Target, an MmcQ-like protein from Corynebacterium: MDLHHVGREHALSLVQATKEYPFGPETEVFKIRGKMFLYISMHEGEPIITLKADPEIGASLRSSFPSITPGYHMNKIHWISIRNGERITEDLVVGLVETSYHLVVSSLPKSKRP

Starting nanobody (VHH): QLQLVESGGGLVQPGGSLRLSCEASGFTFSKNVMGWYRQAPGKQRELVAFILRDGLAVYADSVKGRFTISRDNAKNTVYLQMNSLRPEDTAIYYCAKATPFYRILPRDLPDYWGKGTPVTVSS

Folding the sequences together gives this model.
Amino acid sequence: MDLHHVGREHALSLVQATKEYPFGPETEVFKIRGKMFLYISMHEGEPIITLKADPEIGASLRSSFPSITPGYHMNKIHWISIRNGERITEDLVVGLVETSYHLVVSSLPKSKRP
Amino acid sequence: QLQLVESGGGLVQPGGSLRLSCEASGFTFSKNVMGWYRQAPGKQRELVAFILRDGLAVYADSVKGRFTISRDNAKNTVYLQMNSLRPEDTAIYYCAKATPFYRILPRDLPDYWGKGTPVTVSS
Repeated sequence: MDLHHVGREHALSLVQATKEYPFGPETEVFKIRGKMFLYISMHEGEPIITLKADPEIGASLRSSFPSITPGYHMNKIHWISIRNGERITEDLVVGLVETSYHLVVSSLPKSKRP
Repeated sequence: QLQLVESGGGLVQPGGSLRLSCEASGFTFSKNVMGWYRQAPGKQRELVAFILRDGLAVYADSVKGRFTISRDNAKNTVYLQMNSLRPEDTAIYYCAKATPFYRILPRDLPDYWGKGTPVTVSS
């Protein structure tokens, strides 16, 4: 499964999501109202995505999927990193990206939400 | 009209087992992530387990190895088999569904909740 493509395409479909390249074209950061919800990058030559998760849900995902680890270069409580692996499906990736977006939106003042 | 009806709760001794059921209606069950949450007296509602559309299950660390979530799409039913029950498992257990936008149930944003089924683990 093309992890970056699936993550990127779904993130681009989300209301008022923006994309930036703060560290060059291989590192894509997706934001809503200036707050990051998806980070697309490479780690040791392998495609990864990094996104926000509820801490309890994130802990459960990490313990259930070897391919899901604490967020690379991010707060380890609130962020997880995903790479391809067994049972990492397109539906799971789309759901994780969408959940991250909404978690970030829920942290905004109501007047600034899309 | 959407409904989630939990059943199977009750009083059980420590080390015992219970099987919870949740019958769903009013939505396309097979297209939704389903989950179980619980709330003990004076505590916040917490995740127990969720199950993806393809049957993939994810568990809270506190119940892993003791509880099993499953689904029967033909019966529009999600189950929670609870084994090796402990007093700290005492809570009201809620069935929940997610919208298509939330394929994994966050604690604070489940689309719909059932009324709950009480479970008491006491000697």

The site was mostly helical, covering target residues around I57 to F65 and R87 to H102. In the starting binder, CDR2 residues F50, L56 and V58 lay against target I57, F65 and L61, respectively, while CDR3 reached target L92, L96, E98 and H102. Binder R53 and R103 formed salt bridges with target D91, and binder R107 paired with target E56.

All structures and binding effects here came from computation rather than experiment. Residues are numbered sequentially along each chain, without an antibody numbering scheme.

## Mutant 1: L56V, P100I, P106R

With L56V in CDR2 and P100I and P106R in CDR3, the nanobody was predicted to bind far better than the start. Binder P106 had only grazed target I57, whereas R106 formed a salt bridge with target D54. The shorter V56 stayed against target F65 but gave up R87, and I100, like the proline before it, just brushed target E98.

The pose shifted, bringing binder L52 onto target D91 and L92 and giving binder R53 a backbone hydrogen bond to D91. Target E56 lost an unfavorable neighbor in binder E46, along with its hydrogen bond to the backbone of binder L47, and binder V58 left target S60. The new charge pair plausibly helped, but no mutation was isolated. All three were carried forward.

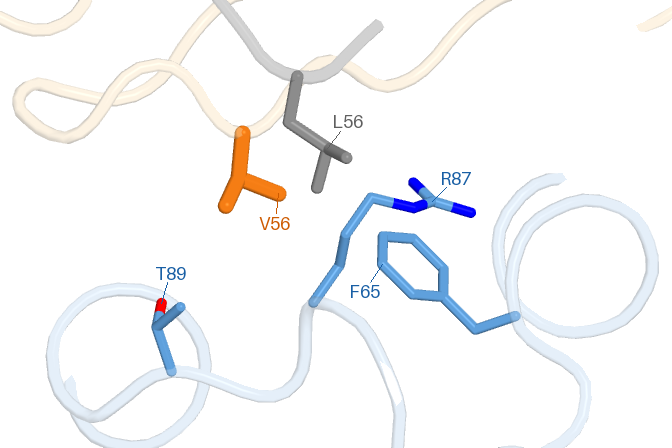
L56V beside target F65, R87 and T89, with the old side chain in gray, the new one in orange and target residues in blue. Dashes in these pictures mark polar contacts in a single prediction; the text follows the consensus of the predictions, so the two can differ.

## Mutant 2: V58L, Y59S

Adding V58L and Y59S in CDR2 gave a mutant predicted to bind better than mutant 1. Binder V58 had rested on target L61 and F65, and the longer leucine lay on helical S60 and L61. Binder S59 made no lasting contact, giving up the backbone hydrogen bond from Y59 to target S60.

In the binder framework, D61 now packed and hydrogen-bonded with target S60, and K64 traded a hydrogen bond to target S64 for one to the backbone of S63. The benefit may have come from this local rearrangement as a whole. Both mutations were kept, making this the best design so far.

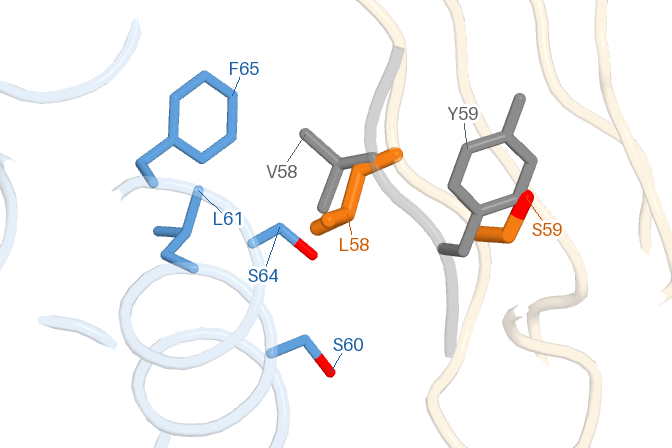
V58L and Y59S with target S60, L61, S64 and F65.

## Mutant 3: V56I, R106I

The V56I and R106I mutant was predicted to bind far worse than mutant 2. Binder I56 kept the valine's contacts with target F65 and T89 and added R87. Binder I106, however, could not replace the salt bridge to target D54 and found no stable partner. Losing that charge pair seemed the likelier cause, although the mutations were not separated. Neither was kept.

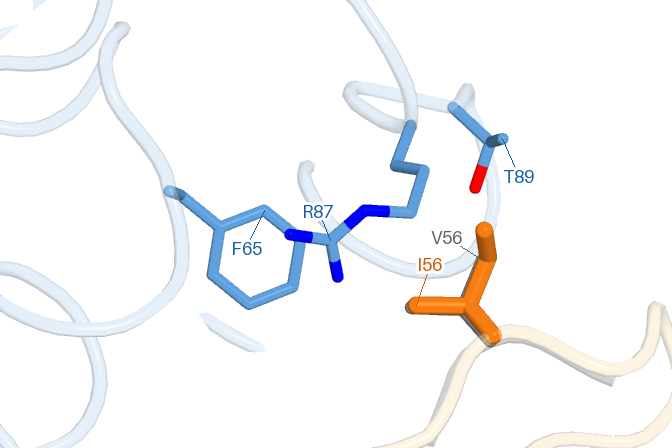
V56I with target F65, R87 and T89.

## Mutant 4: R53Y, L58R

R53Y and L58R, both in CDR2, made predicted binding far worse than for mutant 2. No reliable pose emerged, so only the old contacts could be read. Binder R53 had held target D91 through packing, a backbone hydrogen bond and a salt bridge, the last of which tyrosine cannot form. L58R put a charge where leucine had lain against target S60 and L61. Either could have hurt, and both were dropped.

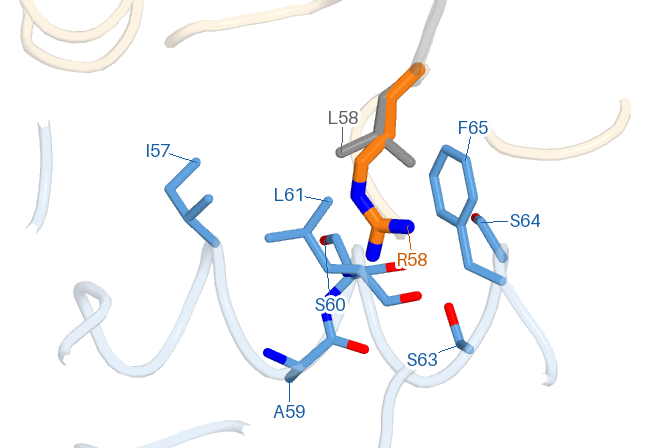
L58R near target I57, S60, L61 and F65, with the mutant laid onto the earlier design's pose.

## Mutant 5: F101K

Carrying only F101K in CDR3, this mutant was predicted to bind far worse than mutant 2. Binder F101 had covered target G95 and L96, whereas lysine merely skimmed E98 and H102. The pose moved, breaking the hydrogen bond from binder D61 to target S60 and the packing of binder I100 on target E98.

Glycine leaves an open spot on a helix, and next to a leucine that spot probably suited a nonpolar side chain much better than a charged one. The mutation was discarded.

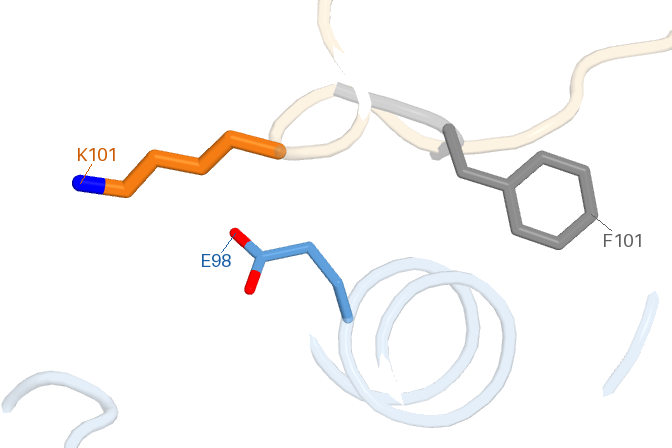
F101K near target E98, with the old binder laid onto the new pose.

## Mutant 6: F101H, R106N

With F101H and R106N, the nanobody was predicted to bind worse than the best design so far. Histidine preserved the phenylalanine's packing on target G95 and L96 and added a hydrogen bond to the G95 backbone. Binder N106, short and neutral, lost the salt bridge to target D54 and held no other contact. The added hydrogen bond apparently did not offset the missing charge, the more polar ring, or both. Mutant 2 stayed in place.

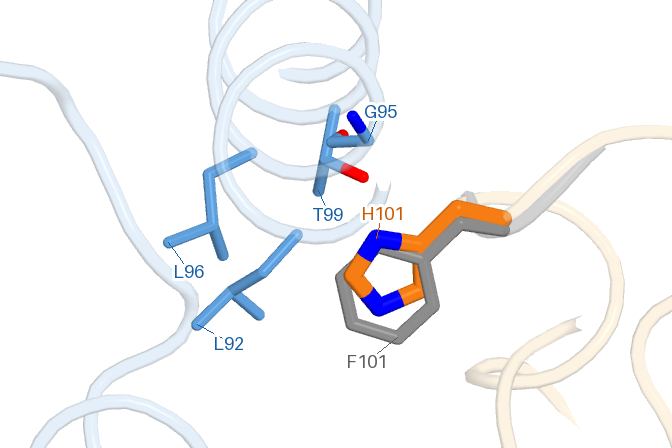
F101H with target L92, G95, L96 and T99.

## Mutant 7: R53S, S59Y, I100T

Combining R53S, S59Y and I100T gave far worse predicted binding than mutant 2, and the pose was too uncertain to assign contacts. Serine removed the charge that binder R53 had offered target D91, and threonine shortened the side chain resting on target E98. S59Y restored the starting residue at a position that had been out of steady contact. As in mutant 4, the loss of R53 was a reasonable but unproven suspect. None was retained.

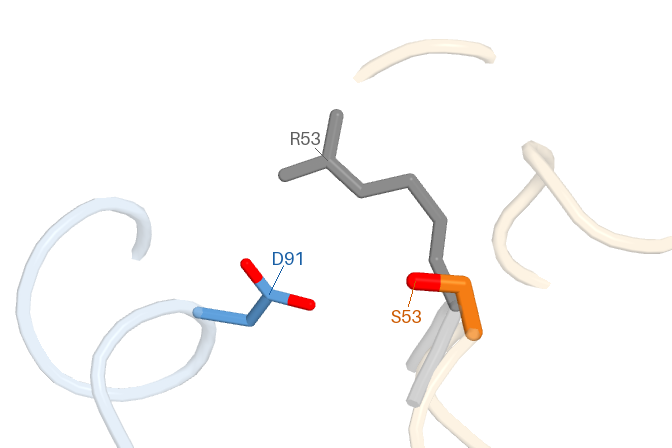
R53S with target D91.

## Mutant 8: L52Y, L58I, L105F

The mutant bearing L52Y, L58I and L105F was predicted to bind far worse than mutant 2. It could not be placed on the target with confidence. Previously, binder L52 had packed against target D91 and L92, binder L58 against S60 and L61, and binder L105 had lightly touched I57 and T99. Bulkier rings and a differently branched side chain may have fitted these surfaces poorly. All three leucines stayed.

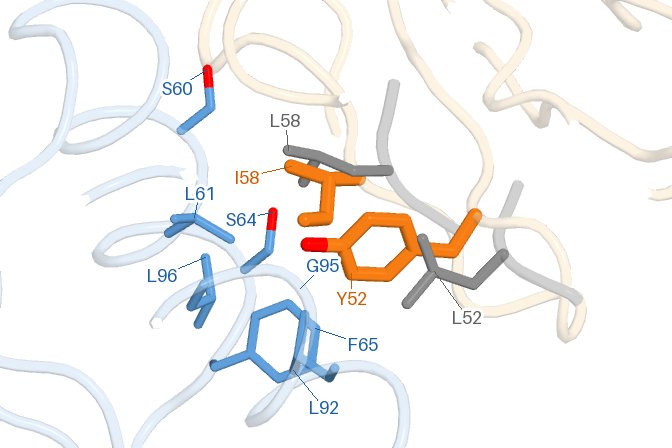
L58I and L52Y with target S60, L61, F65, L92, G95 and L96.

## Mutant 9: I100V, Y102N

I100V and Y102N in CDR3 left predicted binding far worse than for the best design so far. Valine only grazed target E98, where isoleucine had packed. Binder Y102 had stretched along target T99, H102 and L103, and asparagine no longer reached L103. Binder F101 gained contact with target L92, but the salt bridge from binder R106 to target D54 disappeared. Smaller side chains may have loosened the seating of the whole loop, and neither was adopted.

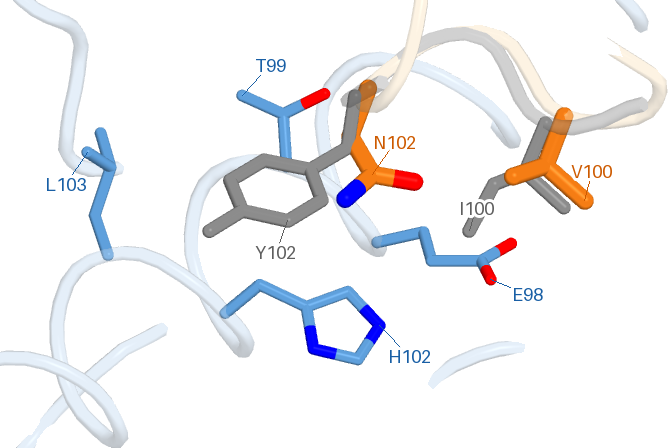
Y102N and I100V with target E98, T99, H102 and L103.

## Mutant 10: F101S, Y102N

With F101S and Y102N together, the binder was predicted to bind far worse than mutant 2. Binder S101 lost hold of target G95 and L96, and N102 retained only a faint touch on T99 from the tyrosine's broad contact. The pose shifted, and binder R106 again parted from target D54. Removing both rings probably left too little nonpolar surface against this helix. Mutant 2 remained the best design so far.

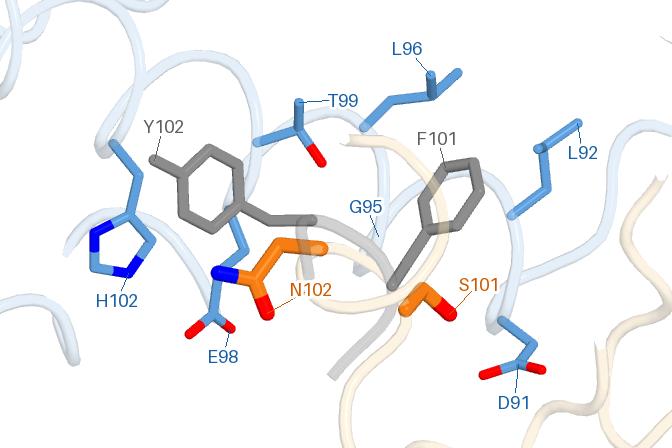
Y102N and F101S with target G95, L96, E98, T99 and H102.

## Mutant 11: L52Y, I100N, F101A

Predicted binding with L52Y, I100N and F101A was far worse than for mutant 2. Binder Y52 lay on target L92 and G95 instead of D91 and L92, while N100 still packed against target E98. Binder A101 left target G95 and L96 and scarcely reached T99.

CDR2 also lost the backbone hydrogen bond from R53 to target D91, and the packing of V56 on target T89 and L58 on target S60. Too much bulk at 52 and too little at 101 could both have contributed. The set was rejected.

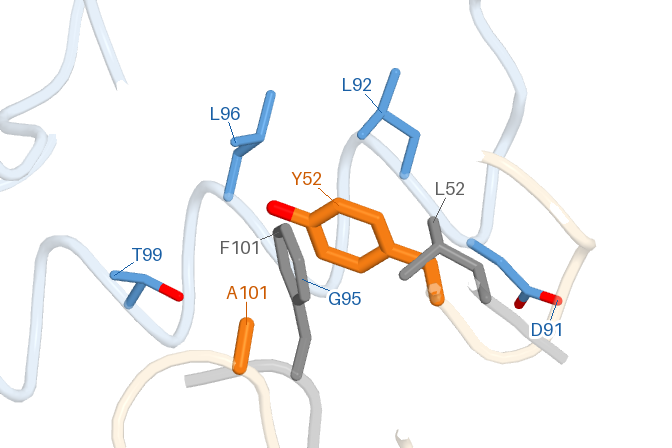
L52Y and F101A with target D91, L92, G95, L96 and T99.

## Mutant 12: F101L

The single mutant F101L was predicted to bind better than mutant 2. Leucine stayed on target G95 but gave up the phenylalanine's contact with L96, and neighboring binder Y102 gained a backbone hydrogen bond to target T99. A somewhat smaller, still hydrophobic side chain may have let CDR3 settle more closely against the helix. F101L was carried forward in the new best design so far.

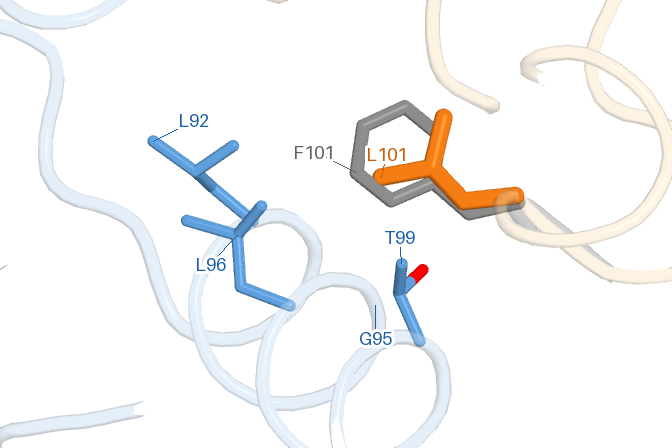
F101L with target L92, G95, L96 and T99.

## Mutant 13: L52F, D54N, L101G

L52F, D54N and L101G produced a mutant predicted to bind far worse than mutant 12, with no dependable pose. Binder D54 had hydrogen-bonded to target T89 and made a backbone hydrogen bond with target D91, despite their like charges. Asparagine should ease that repulsion, but no benefit was visible in this combination. Glycine removed the side chain covering target G95, and phenylalanine added bulk where binder L52 had met target D91 and L92. None was kept.

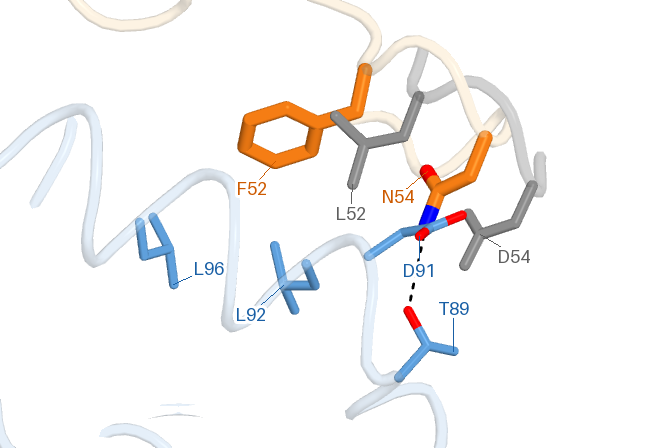
Binder D54N and L52F with target T89, D91, L92 and L96.

## Mutant 14: N32S, L52F, I100T

With N32S, L52F and I100T, the nanobody was predicted to bind far worse than mutant 12. Position 32 in CDR1 had no persistent target contact before or after. Binder F52 still met target D91 and L92, and T100 still met target E98, but binder R53 and D54 lost their backbone hydrogen bonds to target D91. The larger ring might have nudged CDR2 out of position, although its effect was not isolated. The mutations were set aside.

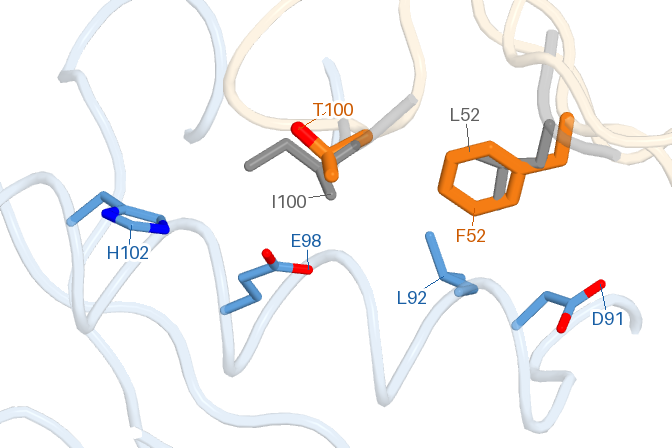
L52F and I100T with target D91, L92, E98 and H102.

## Mutant 15: D54N, I100N, L101Q

The binder mutations D54N, I100N and L101Q gave far worse predicted binding than the best design so far. The modelled pose was too doubtful to show new contacts. Polar amides replaced the hydrophobic side chains that had rested on target E98 and G95, which plausibly weakened CDR3 packing. The effect of neutralizing binder D54 beside target T89 and D91 remained unresolved. Mutant 12 was retained.

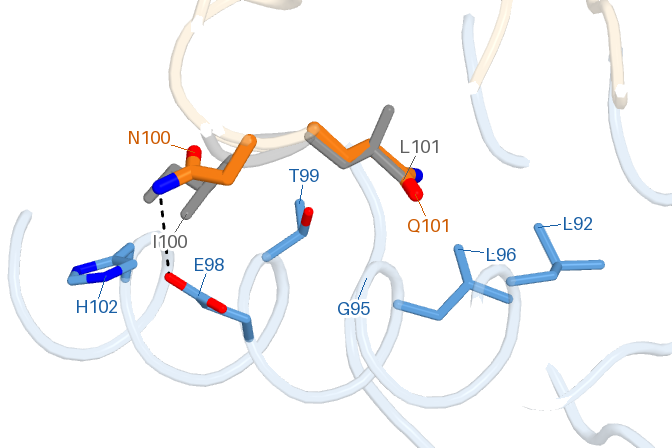
L101Q and I100N with target L92, G95, L96, E98, T99 and H102.

## Mutant 16: L52F, I100L

Pairing L52F with I100L gave a design predicted to bind far worse than mutant 12. The new side chains kept the old partners, target D91 and L92 for position 52 and E98 for position 100. Elsewhere, binder D54 lost its backbone hydrogen bond to target D91, binder V56 left target T89, and binder Y102 left target L103. Since both mutations preserved hydrophobicity, shape seemed to matter at one or both positions. Neither was carried forward.

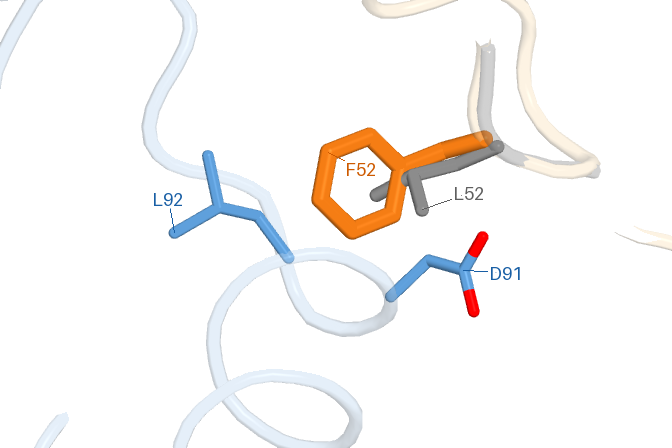
L52F with target D91 and L92.

## Final design

Mutant 12 was the best overall, carrying L56V, V58L, Y59S, P100I, F101L and P106R. It was predicted to bind far better than the start, and its interface was modelled with confidence.

Final sequence: QLQLVESGGGLVQPGGSLRLSCEASGFTFSKNVMGWYRQAPGKQRELVAFILRDGVALSADSVKGRFTISRDNAKNTVYLQMNSLRPEDTAIYYCAKATILYRILRRDLPDYWGKGTPVTVSS

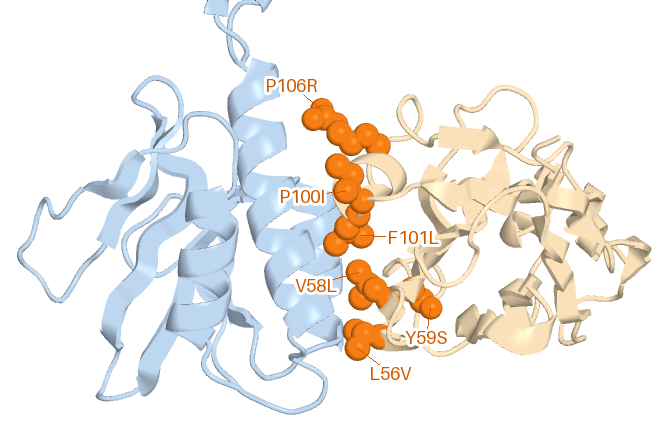
The whole final complex, with the target in pale blue, the binder in pale orange and side chains that differ from the start as orange spheres.

## What this target wants from a binder

The predictions favored hydrophobic CDR3 side chains along the target helix from G95 to L103: binder I100 on E98, L101 on G95, and Y102 across T99, H102 and L103. The clearest evidence was at position 101, where single mutations ranked leucine above phenylalanine and lysine far below it. Other preferences rested on combined mutations and were less certain.

The favored design met the target's acids with arginines, binder R53 at target D91 and binder R106 at target D54. Aliphatic binder residues supplied further packing, with L52 on target D91 and L92, V56 on F65 and T89, L58 on S60 and L61, and L105 on I57. Hydrogen bonds linked binder D54 to target T89 and D91, and framework D61 and K64 to target S63.

The predictions argued against removing either arginine, placing an aromatic ring at binder position 52, replacing I100, shrinking Y102, or putting a charged, polar or very small residue at 101.